The target is 8-oxo-dGTP diphosphatase from Pseudomonadota.

Target sequence: MTIHVVAGALVDDSRVLLAQRKPDAHLGGLWEFPGGKVEPGEDAGSALKRELSEEIGILVVNAEPLLAHTHHYPDKSVLLDVWTVTQWEGEPHGREGQRLAWVAAPEIPDWPLPAADAPVVAKLIASLEAKA

Starting nanobody, numbered sequentially along the chain: QVQLQESGGGLVQPGGSLRLSCAASGSVSSIYAMGWYRQPPGKQREWVATIDNDGSTFYADSVKGRFAISRDNAKNTVYLQMNDLKPEDTAVYYCNATLRTGSSWGQGTQVTVSS

Here is the predicted structure of the unmutated complex.
Amino acid sequence: MTIHVVAGALVDDSRVLLAQRKPDAHLGGLWEFPGGKVEPGEDAGSALKRELSEEIGILVVNAEPLLAHTHHYPDKSVLLDVWTVTQWEGEPHGREGQRLAWVAAPEIPDWPLPAADAPVVAKLIASLEAKA
Amino acid sequence: QVQLQESGGGLVQPGGSLRLSCAASGSVSSIYAMGWYRQPPGKQREWVATIDNDGSTFYADSVKGRFAISRDNAKNTVYLQMNDLKPEDTAVYYCNATLRTGSSWGQGTQVTVSS
């Protein structure tokens, strides 16, 4: 069974927003791109907007697909569908109590992210270098 | 606290192979993932490959099919088998470990691919 997860990489002047996973969650304490599961009947763009509003209190105005890839765990597969978010309304804040941090894109490898995020981070850094 | 020691770099001709090793010591039970980055001459550090605690592997597009990452849990050592090496693979290769407190990095090992 494949679970479809969307996530948003909010970009502001080559800095990217990371959210800390809750300590009692799977891989708790690691940092990630905010997001969540796509619900039945929901498209990825709508899920992204809903999840980012719920988790960090923003209204997405402009987002573009960055990378989608499937990761296989022993008991499930996850389609990790990451979007670059370049325009939003509101100030990001952890509505679920999570900590947030703005991180310069080349410095993200110094932060503890799940292994599945490594291809996303690599593509994000390359994308931001191409637009500089 | 985790310390990482790379080894296995060297000079090799195009088309050749090398195997890099990264031995972890210290608080090794707190590691969530290990991987390799590389810094080509005059360029930024770039991601190469990662292996997590479940054994799942991830590779940069530029190395897929040529490089293989693996782990020996008994030795707390991660390996990078590099086959069909090309001049553009020339770089300092850094081992990386992910902990809750951040990343730990090795000192690097030089790989030079030149005829």

However plausible they seem, the structures and binding effects described here are all computed, not measured.

The first mutant has valine in place of Asn96, asparagine in place of Arg100, valine in place of Gly102 and arginine in place of Ser103, all in the binder's CDR3. Predicted binding is greatly reduced. Originally, Arg100 hydrogen-bonds to the target's backbone at Gly28, and Ser103 does so at Pro109 and Asp110. The mutant cannot be placed reliably, so the fate of these bonds is unknown. The starting nanobody remains the working design.

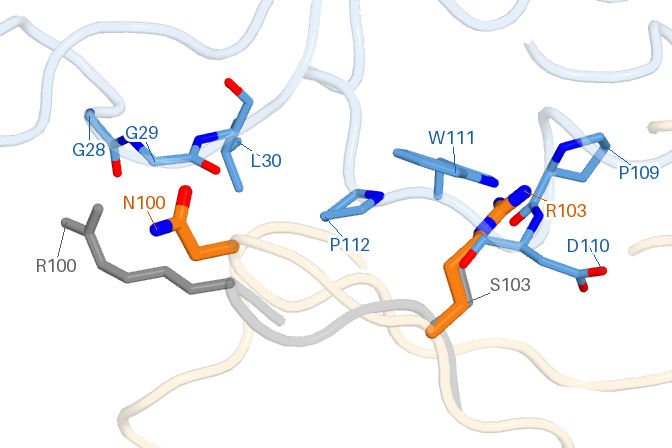
Arginine for Ser103 and asparagine for Arg100 are overlaid on the starting pose, with old side chains gray, new ones orange and target residues, including Gly28 and Asp110, blue. Each close-up shows one of several predicted models, with close polar atoms joined by dashes; the text goes by what most predictions agree on, which may be fewer bonds.

Phenylalanine in place of CDR2's Asp52, combined with isoleucine, arginine and aspartate in place of CDR3's Arg100, Gly102 and Ser103, is predicted to weaken binding severely. No dependable pose emerges. Aspartate at 103 might repel the target's Asp110, but its effect cannot be separated from the others.

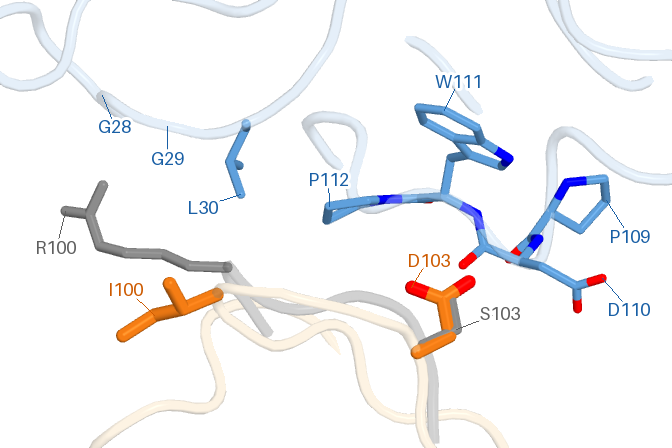
Aspartate for Ser103 and isoleucine for Arg100 are overlaid on the starting pose near target Gly28 and Asp110.

With aspartate in place of Tyr32, phenylalanine in place of Thr50, threonine in place of Ser56 and glutamine in place of Arg100, the nanobody is expected to be a much weaker binder. Its pose is uncertain. CDR1's Tyr32 had rested against target Leu27 and Leu30, and CDR2's Thr50 and Ser56 against target Ala115 and His71, respectively. A charge beside the leucines or crowding at the alanine could contribute.

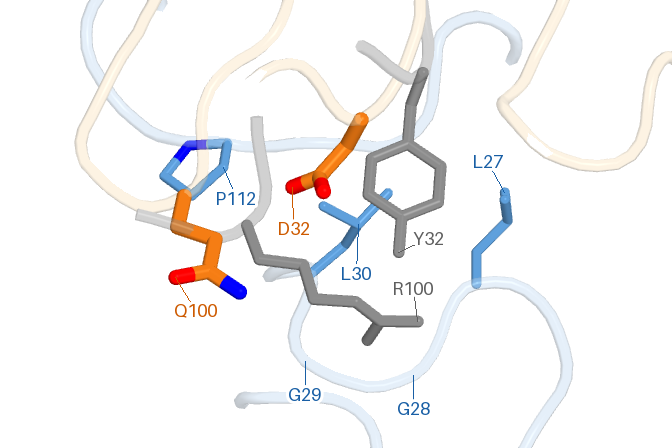
Glutamine for Arg100 and aspartate for Tyr32 appear with target Leu27, Gly28 and Leu30.

The next mutant carries arginine in place of Tyr32, glycine in place of Asp54, isoleucine in place of Thr98 and leucine in place of Arg100. Predicted binding is essentially unchanged. Arg32 only grazes target Leu30, while Ile98 keeps the contact with target Pro112. Leu100 exchanges the hydrogen bond for packing against target Gly29 and Leu30. Gains and losses may cancel, and the working design stays as it is.

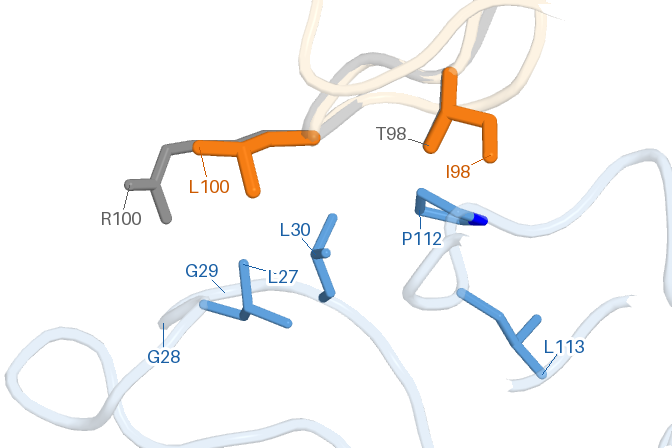
Leucine for Arg100 and isoleucine for Thr98 are drawn with target Gly29, Leu30 and Pro112.

Serine in place of CDR3's Gly102, alone, is predicted to diminish binding sharply. The glycine only brushes target Asp110 and Pro112, and the mutant has no trustworthy pose, so the contacts do not explain the loss.

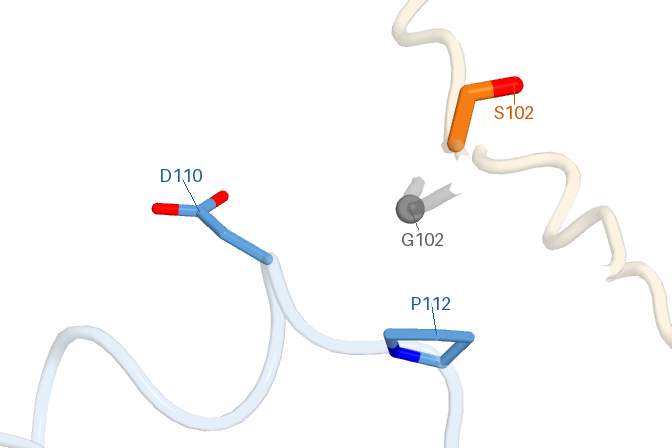
Serine for Gly102 is overlaid on the starting pose beside target Asp110 and Pro112.

When the binder takes glutamate in place of Asp52, tyrosine in place of Phe58 and isoleucine in place of both Leu99 and Gly102, the modelled interface deteriorates badly. CDR2's Phe58 had nestled among target His69, His71, Ala115, Ala116 and Pro119, while the other replaced residues made only glancing contact. An added hydroxyl might fit poorly there, though without a reliable pose this is conjecture.

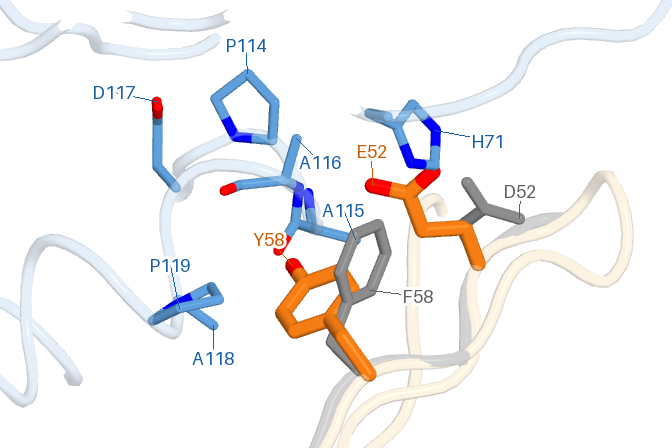
Tyrosine for Phe58 and glutamate for Asp52 are overlaid on the starting pose near target His71, Ala115 and Pro119.

Aspartate in place of the binder's Phe58 is predicted to strengthen binding. It gives up the ring's broad packing but still touches target Pro119, and it hydrogen-bonds to target His69 and His71. Histidines can donate hydrogen bonds to a carboxylate, which probably explains the gain. Nearby, binder Asp54 now packs against target Pro74, and binder Ser56 bonds to the backbone of target His72. This mutant becomes the working design.

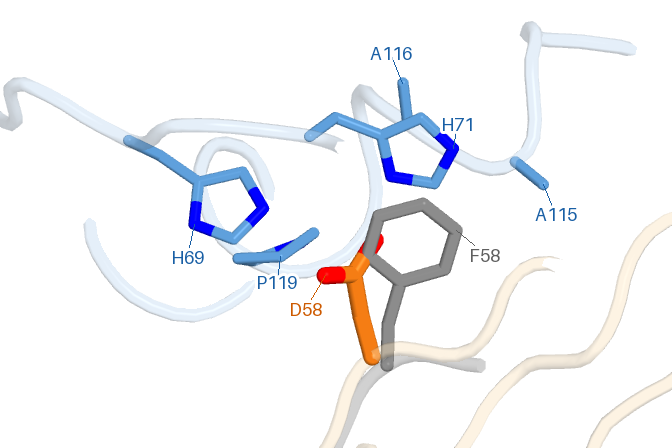
Aspartate for Phe58 is shown among target His69, His71 and Pro119.

With glutamate in place of CDR3's Thr98, predicted binding is greatly reduced. Threonine lay against target Pro112, whereas glutamate only skims target Leu113 and Ala115. The likely cost is lost packing, together with a charge brought to a nonpolar surface.

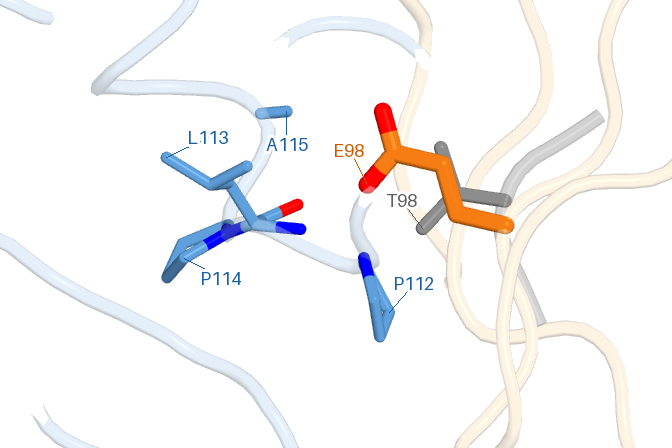
Glutamate for Thr98 appears with target Pro112, Leu113 and Ala115.

Asparagine in place of CDR2's Asp52 is expected to give a far weaker binder. The aspartate makes only marginal contact with target His71, Tyr73 and Ala115, and the mutant cannot be positioned with confidence. Since the side chains are similar in size, the carboxylate itself may matter, although the contacts do not show how.

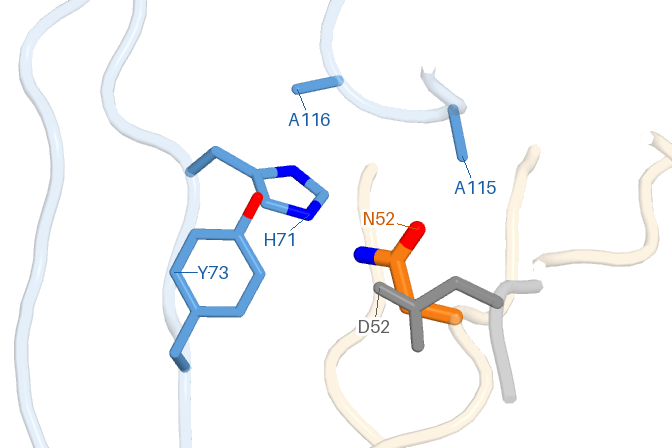
Asparagine for Asp52 is drawn with target His71, Tyr73 and Ala115.

Another mutant has isoleucine in place of CDR1's Ala33, with arginine, tryptophan and alanine in place of CDR3's Asn96, Thr98 and Ser103. The modelled interface deteriorates severely, leaving no credible pose. Ala33, Asn96 and Thr98 sat near target Ala115, Pro109 and Pro112, respectively, and there may be too little room for larger side chains.

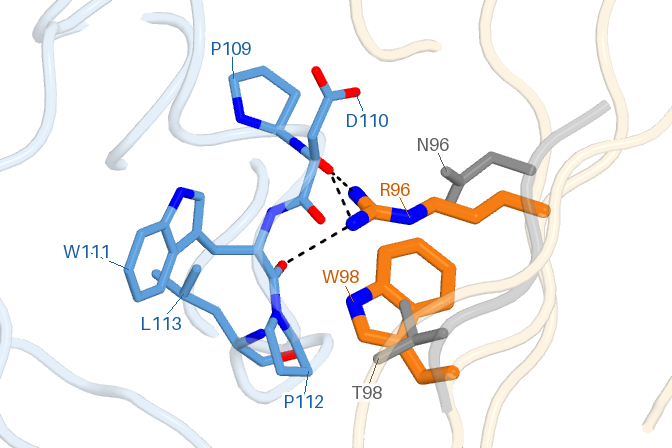
Tryptophan for Thr98 and arginine for Asn96 are shown with target Pro109, Asp110 and Pro112.

Giving the binder phenylalanine in place of Tyr32, glutamine in place of Thr50, asparagine in place of Asp58 and arginine in place of Ser103 is predicted to diminish binding greatly. Phe32 preserves the leucine contacts, and Gln50 adds a hydrogen bond to the backbone of target Ala115. However, Asn58 loses the bond to target His69, and Arg103 loses the backbone pairing with target Asp110. Framework Trp105 also parts from target Pro109 and Asp110. These losses presumably outweigh the gains.

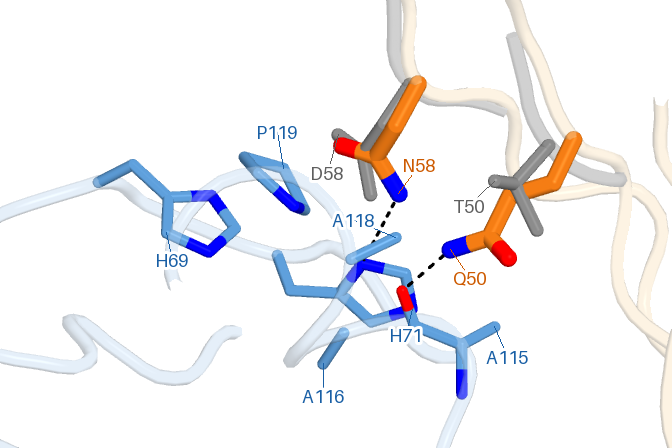
Asparagine for Asp58 and glutamine for Thr50 appear with target His69, His71 and Ala115.

Asparagine in place of the binder's Asp58, on its own, is predicted to weaken binding. The amide keeps the contacts with target His71 and Pro119 but not the bond to His69, suggesting that a carboxylate suits the histidine pair better. Elsewhere, binder Asp52 gains a bond to target His71, and binder Tyr32 slips off target Leu27. The working design keeps Asp58.

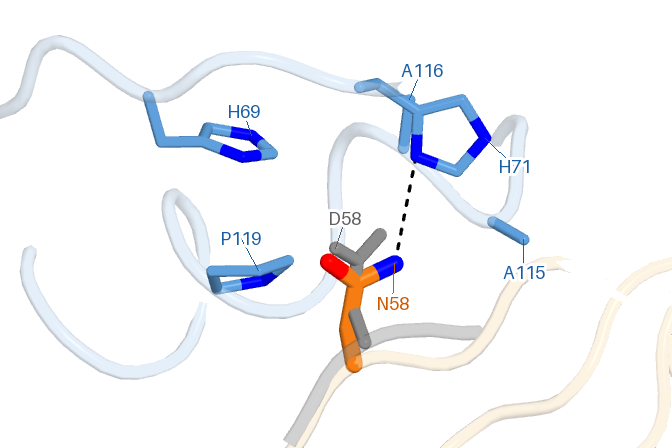
Asparagine for Asp58 is drawn among target His69, His71 and Pro119.

With methionine in place of the binder's Asp52, predicted binding is sharply reduced. No reliable pose shows what succeeds the light contacts around target His71 and Tyr73. Like asparagine, methionine removes the negative charge, which may be the shared cause.

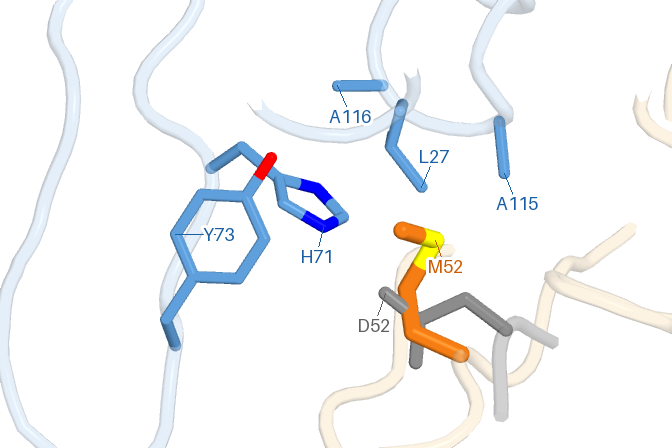
Methionine for Asp52 is shown with target His71, Tyr73 and Ala115.

Phenylalanine in place of CDR2's Asp58, combined with arginine, lysine and alanine in place of CDR3's Thr101, Gly102 and Ser103, is predicted to boost binding. The ring recovers its broad packing, and Ala103 keeps the backbone pairing with target Asp110 despite losing serine's bond to target Pro109. Binder Ser56 shifts its hydrogen bond to target His71, binder Thr98 reaches target Leu30, and binder Asp54 no longer packs against target Pro74. Arg101 and Lys102 scarcely meet the target, though their charges might attract its Asp110 from a distance. Lys102 also shows that glycine is not indispensable there. This mutant becomes the working design.

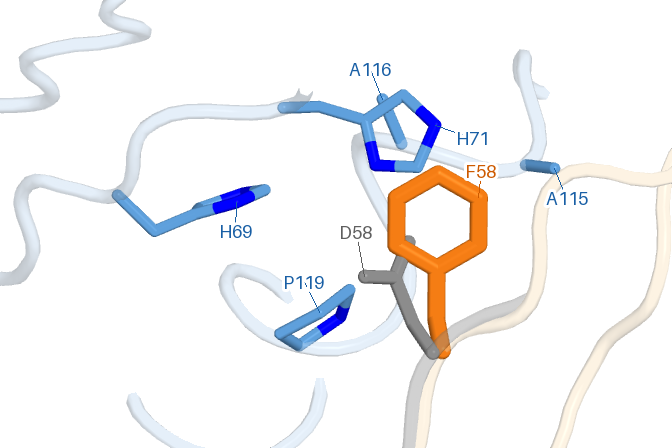
Phenylalanine for Asp58 appears among target His69, His71, Ala115, Ala116 and Pro119.

A mutant with histidine in place of Tyr32, serine in place of both Phe58 and Arg100, and leucine in place of Ala103 is expected to be a much weaker binder. Its pose is unresolved. Serine probably cannot match Phe58's packing or Arg100's reach to target Gly28, but no single replacement can be blamed.

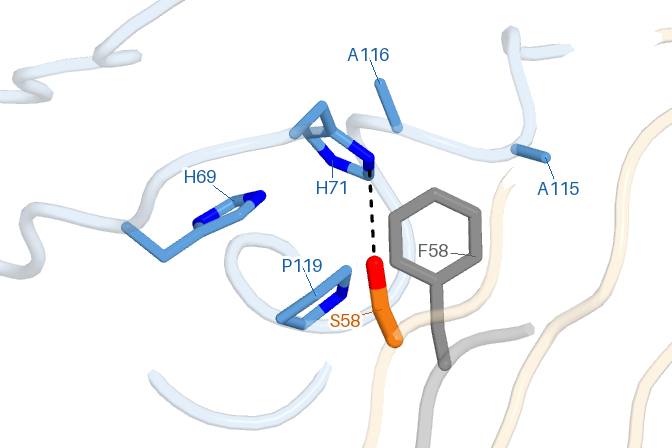
Serine for Phe58 is drawn with target His69, His71 and Pro119.

The best design overall differs from the start by Arg101, Lys102 and Ala103, which together are predicted to strengthen binding greatly. Its sequence is: QVQLQESGGGLVQPGGSLRLSCAASGSVSSIYAMGWYRQPPGKQREWVATIDNDGSTFYADSVKGRFAISRDNAKNTVYLQMNDLKPEDTAVYYCNATLRRKASWGQGTQVTVSS

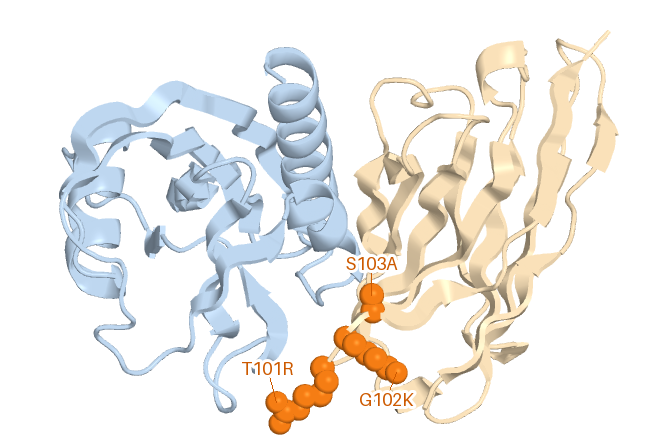
The final complex shows the target in pale blue and the binder in pale orange, with side chains that differ from the start as orange spheres.

The predictions favor a binder that covers this target's nonpolar patches with aromatic side chains. Tyr32 lies on target Leu27 and Leu30, framework Tyr37 and Trp105 on target Pro109, and framework Trp47 on the target helix at Ala118, Pro119 and Ala122. The compact binder residues Thr50 and Thr98 fill in at target Ala115 and Pro112. Target Asp110 is the polar anchor, held by a salt bridge from the binder's Arg45 and hydrogen bonds from its Trp105 and the backbone at 103. Binder Ser56 and Arg100 add hydrogen bonds to target His71 and Gly28.

At binder position 58, the models favor aspartate to bond with the target's histidines or phenylalanine to pack against them. Aspartate does better with the original CDR3 and is untested with the final one. They also favor keeping Asp52 and taking Arg101, Lys102 and Ala103 as a set. They argue against asparagine or methionine at 52, asparagine at 58, glutamate at 98 and serine at 102, and, more tentatively, against combinations that loosen the hold on target Asp110.